# Mutating a helical minibinder against a streptococcal GrpB family protein

The target is a GrpB family protein from Streptococcus, or possibly one domain of it.

Target sequence: MRKREMKLELYNNKWPEQYQEIKEELTKLLSGLELECHHFGSTSIKGMTSKPIIDILIFVKNINMVDTYNDSMLQSGYVAKGENGIPRRRYFVKYAKDEINHIVHIHFYEKGDPKGLQELRFRDYLKENRMAFKRYLEVKVEASEKYKDNPEAYQNHKSTVIDDINKEIAKTKAFK

The starting binder, 70 residues long: MDFEEEFRRLSPREQRLLFSLMRIASENRRPGAYSSGRELNEALFGIDPEIFEQAVAYYRERYAKEFDED

In silico complex, binder last:
Amino acid sequence: MRKREMKLELYNNKWPEQYQEIKEELTKLLSGLELECHHFGSTSIKGMTSKPIIDILIFVKNINMVDTYNDSMLQSGYVAKGENGIPRRRYFVKYAKDEINHIVHIHFYEKGDPKGLQELRFRDYLKENRMAFKRYLEVKVEASEKYKDNPEAYQNHKSTVIDDINKEIAKTKAFK
Amino acid sequence: MDFEEEFRRLSPREQRLLFSLMRIASENRRPGAYSSGRELNEALFGIDPEIFEQAVAYYRERYAKEFDED
């Protein structure tokens, strides 16, 4: 009966600062790993209405070494979810005070992994393309209103627009 | 009054999006949400910034329940 809320907020100018604080924390927690950290997802796109979840993507040399830090991560509130449906990813969640909603998502990939690179290309495309930004904003608002208490339905509602945008990105890359 | 004139120039889809964003803004009265609404208005709707901000405040005070029901 207790469900995550798909409640959106207008862009918060403090989100980049929150990312930097989390990045500093992760750098200390994972000091044995060489990290390439990126702020991604909707909170990394200036002006984008979003769930207030800081999404962080980290490239590492060896994905299996991330598992050795699961206990240290947990002590700082980051719950390991393993691959969570995406092969060769390591996914972590930090929960809000209500222990239901999420406030941070961390995605580890091996350096060069095309899935991680694709997430950054999606982010950059939305930063540079007003039409794509508008389409994604529209579908998120629709999904949040229609599927407020259903994370899976919320994500499924957005999937067609996400796929279309990724096709646009693939065309742009092919011409460069 | 001025808002109604600017609003009528928007497409029906833009009108719905604007109402939804105004509702979201009125529900999230934290510092910073205000400037984010200005950025969205400039990028997407082009409504005079002072008129846009007055409309957000107006809808929050008078129509918040109607937005929640839709």

The target's site joins a helical face, from Arg130 to Glu145, to loops carrying Leu8 to Asn12 and Lys46 to Thr49. Hydrophobic Leu10, Phe133, Leu137 and Val141 lie among charged neighbours. The binder meets this surface with helices 2 and 3 and their connecting loop. All structures and outcomes here are computed, not measured. Each round mutates the incumbent, the best design so far.

## Contacts around the target's N-terminal loop

Round 1 puts isoleucine in place of Arg30 and methionine in place of Ser36. Arg30, in the binder's loop, forms a salt bridge with target Glu9, hydrogen-bonds to the Leu10 backbone and rests on Asn12. Binder Ser36, on helix 3, contacts target Leu10 and Tyr11, bonding to the latter's backbone. In the modelled complex, the pair is a strongly affinity-reducing change. No reliable binding position emerges, possibly because greasy side chains cannot replace polar links.

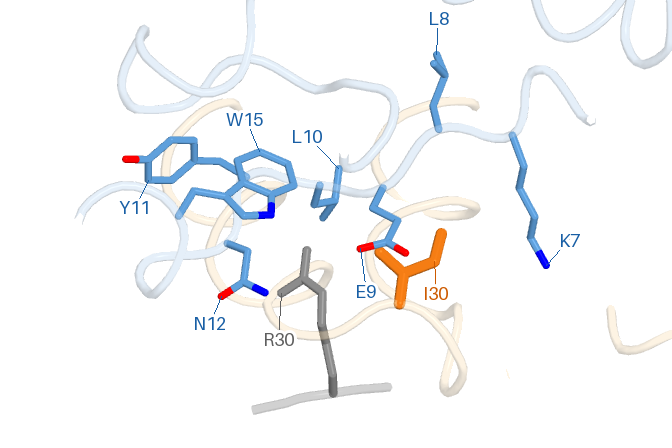
Isoleucine (orange) in place of Arg30 (gray), laid onto the earlier design's pose, with target residues including Glu9, Leu10 and Asn12 in blue. Throughout, dashed lines are the polar contacts of just the one model drawn; the text goes by what most predictions agree on, which may be fewer bonds.

Round 2 tries phenylalanine in place of Ile24, which lies against target Leu8, Glu9 and Leu10, and asparagine in place of Ala43, which grazes target Arg130. Predicted status: affinity greatly diminished versus the incumbent. The binder's placement is uncertain. The ring may crowd the target loop, but neither mutation is tested alone.

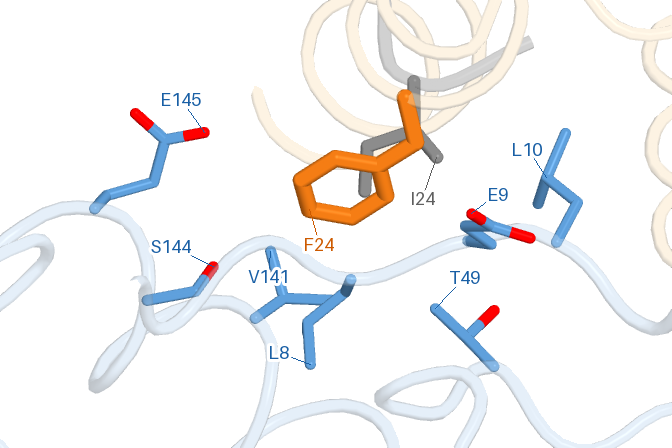
Phenylalanine in place of Ile24, near target Leu8, Glu9 and Leu10.

Round 3 puts leucine in place of Ala25, a helix 2 contact with target Leu10. Taken alone, this variant is expected to bind far less tightly than the incumbent. It finds no convincing fit, suggesting that this spot has room only for a small side chain.

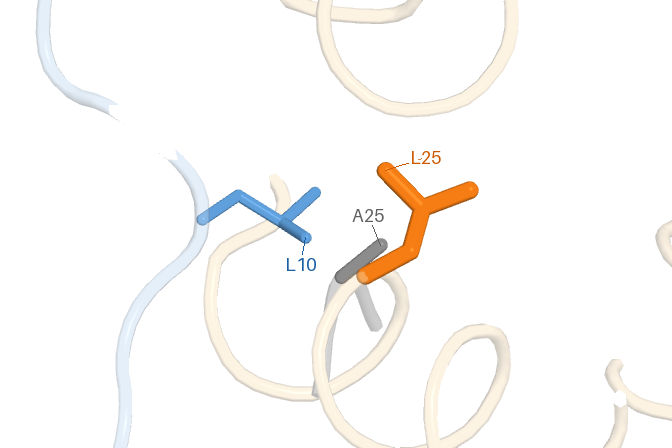
Leucine in place of Ala25, beside target Leu10.

## Helix 2 against the target's helical face

Round 4 combines tyrosine in place of Arg13 with valine in place of Ser36. The arginine lies on target Glu138 and pairs with Glu142, while the serine holds target Leu10 and Tyr11. By prediction, the combination probably impairs binding severely. New contacts cannot be trusted. Either the lost charge or a branched side chain against the target loop could be responsible.

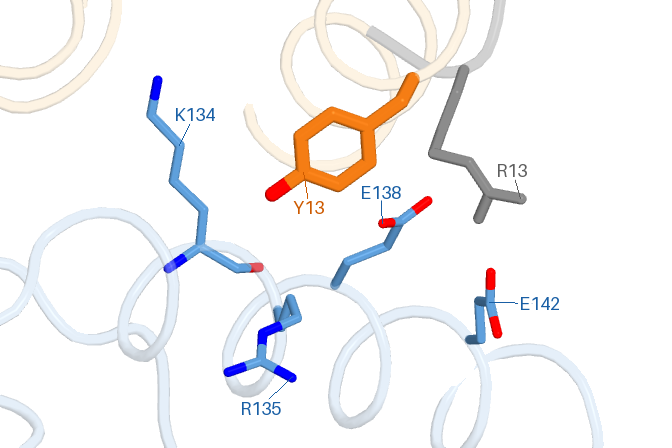
Tyrosine in place of Arg13, near target Glu138 and Glu142.

Round 5 tests glutamine in place of Leu17, which nestles against target Leu137, Glu138 and Val141. With glutamine there, computed binding is much weaker than the incumbent's. The complex is poorly defined, plausibly because a polar amide gives up water and gains little on a hydrophobic patch.

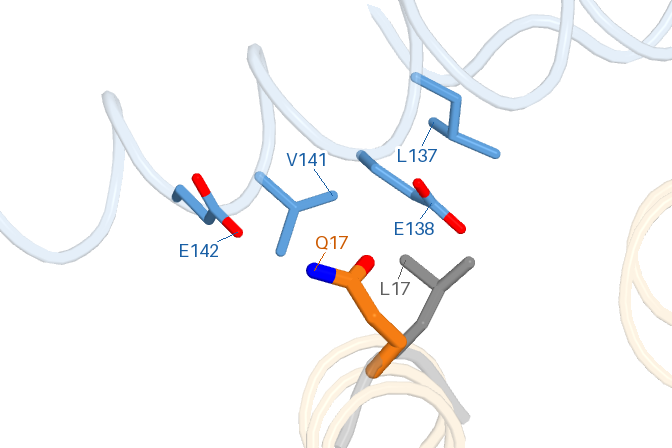
Glutamine in place of Leu17, with target Leu137, Glu138 and Val141.

Round 6 puts histidine in place of Leu17, over that same patch. For the modelled complex, this is a sharply affinity-reducing change. Again no dependable arrangement appears, and a flat, polar ring seems a poor substitute for leucine's aliphatic packing.

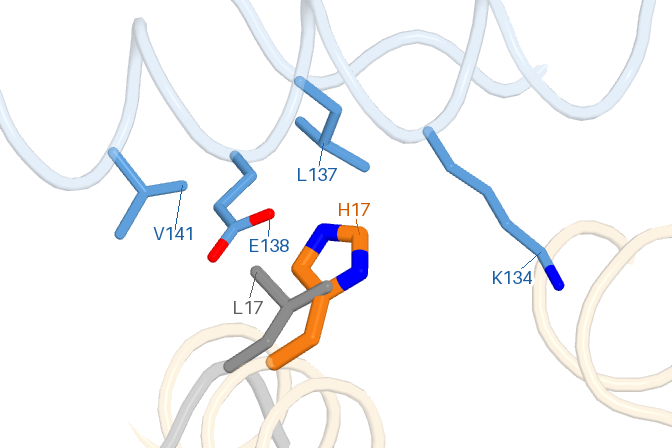
Histidine in place of Leu17, with target Lys134, Leu137, Glu138 and Val141.

## Salt bridges and neighbouring leucines

Round 7 introduces aspartate in place of Glu39, the helix 3 salt-bridge partner of target Lys46. Predicted status: affinity about the same as the incumbent's, and the mutation is not kept. The shorter acid makes no lasting contact, and binder Arg30 loses its bridge to target Glu9. Both bridges may contribute little, as is common where water competes for charges.

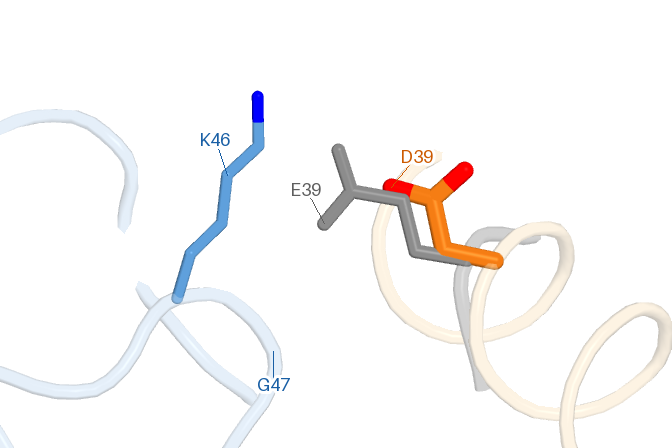
Aspartate in place of Glu39, near target Lys46 and Gly47.

Round 8 places tryptophan at Arg13, which meets target Glu138 and Glu142, and lysine at Leu17, which covers target Leu137, Glu138 and Val141. The prediction is that this variant may well bind far less tightly than the incumbent. It cannot be placed with confidence. Burying a charge while removing a salt bridge is a plausible cause, though the effects are not separated.

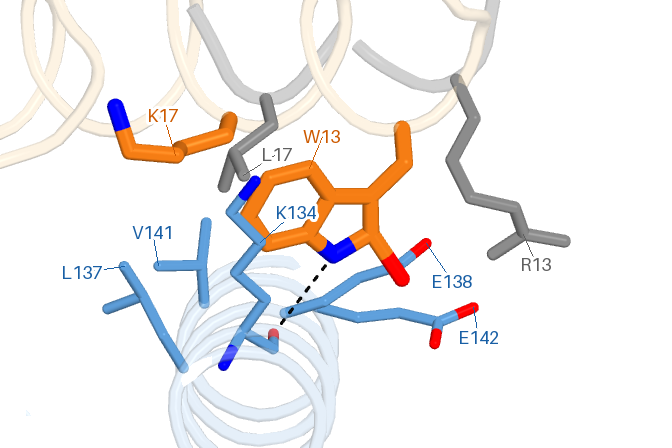
Tryptophan in place of Arg13 and lysine in place of Leu17, facing target Leu137, Glu138, Val141 and Glu142.

Round 9 tries asparagine in place of Arg13, the partner of those same glutamates, and phenylalanine in place of Leu21, which touches target Leu137. The pair probably impairs binding, according to the model. Binder Asn13 has no stable contact, and Phe21 meets target Leu10 instead. Binder residues 33 to 35 gain backbone hydrogen bonds and packing along the target loop, while Arg30 releases target Asn12 and Ser36 releases target Tyr11. The rearrangement apparently does not repay what is lost, and the starting design remains the incumbent.

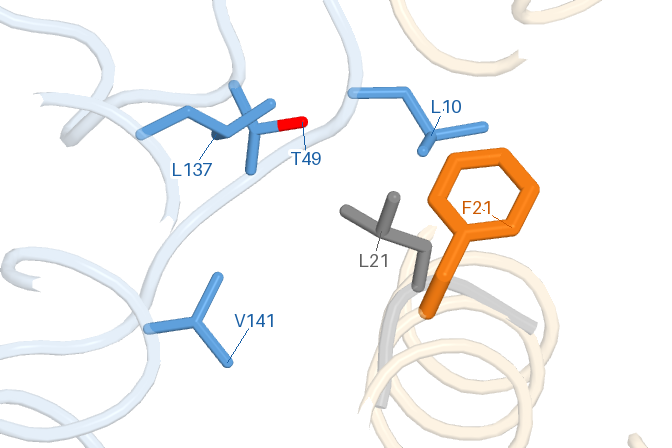
Phenylalanine in place of Leu21, among target Leu10, Thr49, Leu137 and Val141.

## Around target Leu10 and Phe133

Round 10 puts glutamine in place of Asn28, which rests on target Glu9, and leucine in place of Ala43, which scarcely reaches target Arg130. With both in place, predicted binding is stronger, and this design becomes the incumbent. Gln28 keeps the contact with target Glu9 and adds a hydrogen bond to the Leu10 backbone. Binder Leu43 covers target Arg130 and Phe133, while Arg30 loses its bridge to target Glu9. Longer reach at either position could explain the gain.

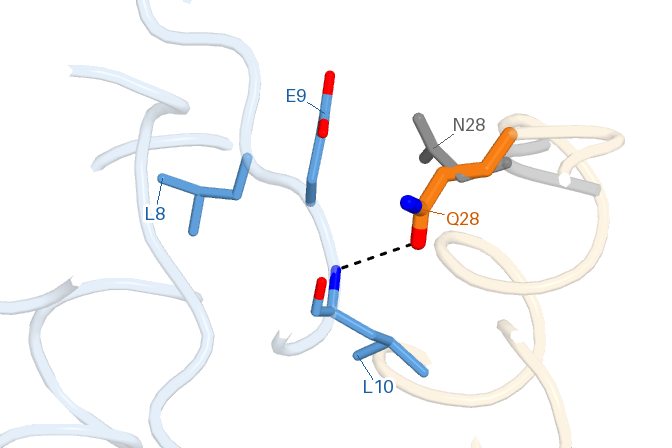
Glutamine in place of Asn28, alongside target Leu8, Glu9 and Leu10.

Round 11 tests alanine in place of Glu14, which lies against target Lys134 in a salt bridge, and isoleucine in place of Ala33, which brushes target Leu10. In the computed complex, this is an affinity-neutral change, and it is left behind. Ala14 loses contact, Ile33 and Leu40 gain packing with target Leu10, and Glu39 settles against target Lys46 and Gly47. Gains and losses may cancel, or both may be small.

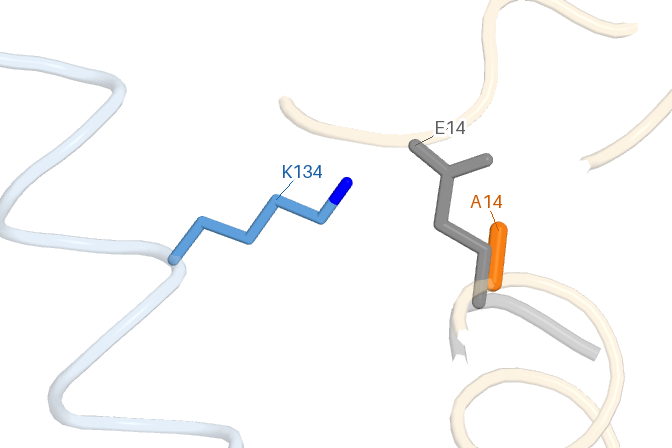
Alanine in place of Glu14, near target Lys134.

Round 12 puts tyrosine in place of Leu43, over target Arg130 and Phe133. Predicted status: affinity improved, making this the new incumbent. Tyrosine touches the same residues, so the benefit presumably lies in a better fit. A broad aromatic ring can pack well against both a phenyl ring and arginine's flat, charged end.

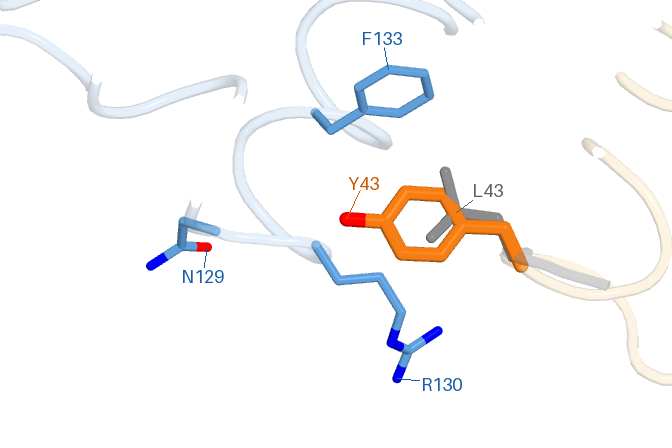
Tyrosine in place of Leu43, with target Asn129, Arg130 and Phe133.

Round 13 combines alanine in place of Ser36 with leucine in place of Gly37. The serine contacts target Leu10 and bonds to the Tyr11 backbone, while the glycine only skims Leu10. This variant is expected to bind more tightly than the incumbent, and replaces it. Ala36 sits against target Leu10 and Tyr11 without the hydrogen bond, and Leu37 remains marginal. The contacts explain little, but both new residues favor helices and may steady helix 3.

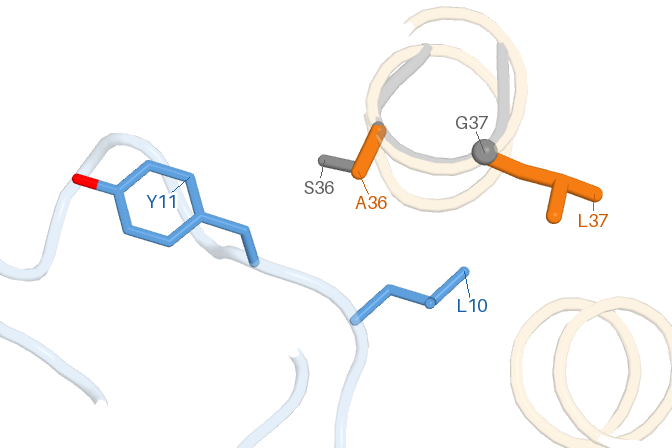
Alanine in place of Ser36 and leucine in place of Gly37, beside target Leu10 and Tyr11.

## Along binder helices 3 and 4

Round 14 introduces glutamate in place of Ala57, a helix 4 residue without persistent target contact. In the model, this probably makes no difference to binding, and the incumbent stands. The glutamate also stays clear of the target, which likely explains the result.

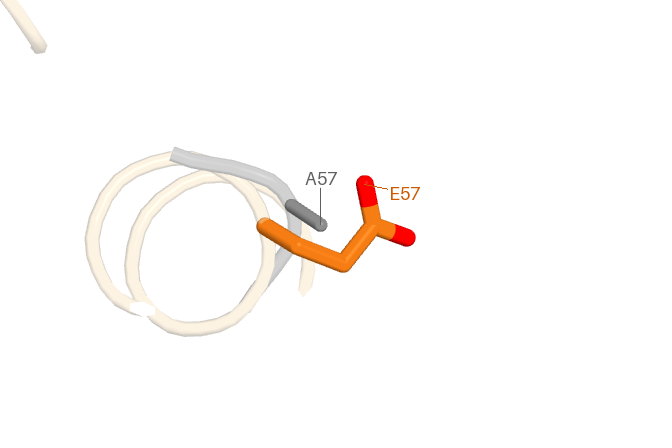
Glutamate in place of Ala57, with no target residue close enough to draw.

Round 15 tries tyrosine in place of Asn41 on helix 3 and lysine in place of Arg62 on helix 4. Neither original residue steadily engages the target. With these mutations, predicted binding is about the same, and neither is kept. The new side chains make no lasting contact either. Binder Leu37 gains packing with target Leu10, while Leu17 loses target Leu137 and Ala36 loses target Tyr11, shifts that seem to have little net effect.

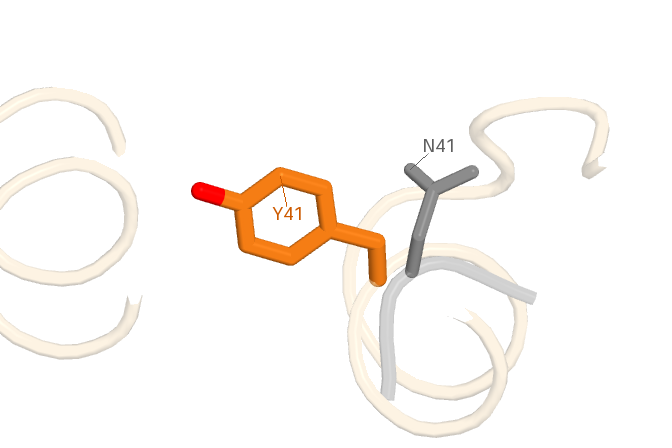
Tyrosine in place of Asn41, with no target residue near enough to show.

Round 16 puts lysine in place of Leu37, at the fringe of target Leu10, and alanine in place of Tyr43, which covers target Arg130 and Phe133. For the predicted complex, this is a strongly affinity-reducing change. Lys37 stays marginal and Ala43 has no consistent contact. Binder Leu17 also loses target Leu137, and Ala36 loses target Tyr11. Given round 12, removing the ring is the likelier cause, although the lysine may contribute.

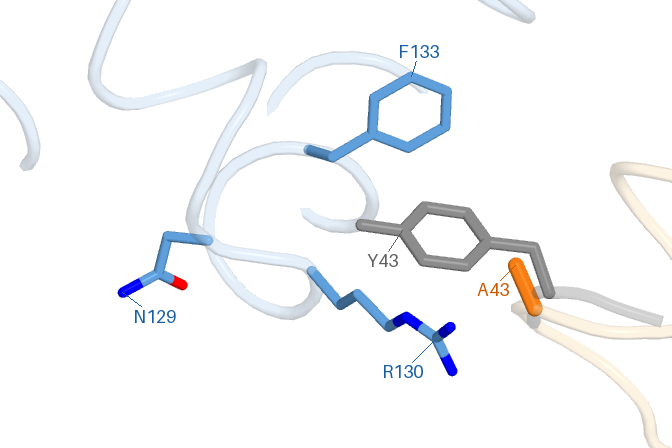
Alanine in place of Tyr43, with target Asn129, Arg130 and Phe133.

## The whole interface

The best design comes from round 13 and is predicted to bind far better than the start. It carries glutamine in place of Asn28, alanine in place of Ser36, leucine in place of Gly37 and tyrosine in place of Ala43.

Final sequence: MDFEEEFRRLSPREQRLLFSLMRIASEQRRPGAYSALRELNEYLFGIDPEIFEQAVAYYRERYAKEFDED

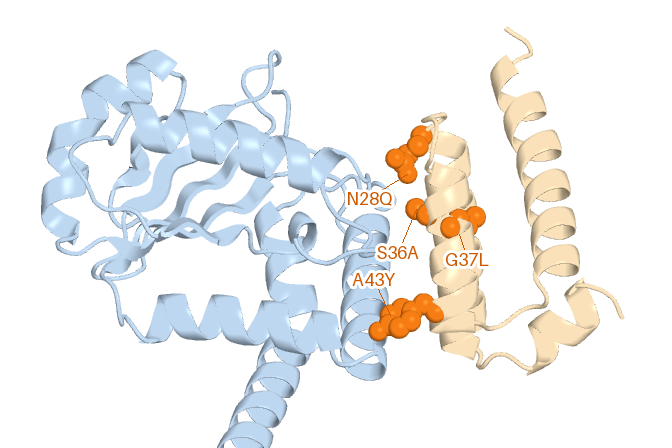
The final complex, with the target pale blue, the binder pale orange and side chains that differ from the start as orange spheres.

The predictions favor a closely fitted hydrophobic centre. On binder helix 2, that means leucine at 17 against target Leu137 and Val141, and a small alanine at 25 against target Leu10. Aliphatic Leu21 and Ile24, and Arg13 beside the target's glutamates, also seem worth keeping, though they are mutated only in pairs.

On helix 3, the predictions favor tyrosine at 43 over target Arg130 and Phe133, beside the binder's untested Leu40 and Leu44. Alanine at 36 and leucine at 37 are favored together. At the target's N-terminal loop, the best design uses long polar side chains, binder Gln28 and Arg30, to hydrogen-bond with the backbone.

The changes to avoid are polar residues at binder position 17, bulk at 25 and, probably, a small residue at 43. The salt bridges to target Glu9 and Lys46 appear dispensable, and the mutations tried away from the interface bring no predicted gain.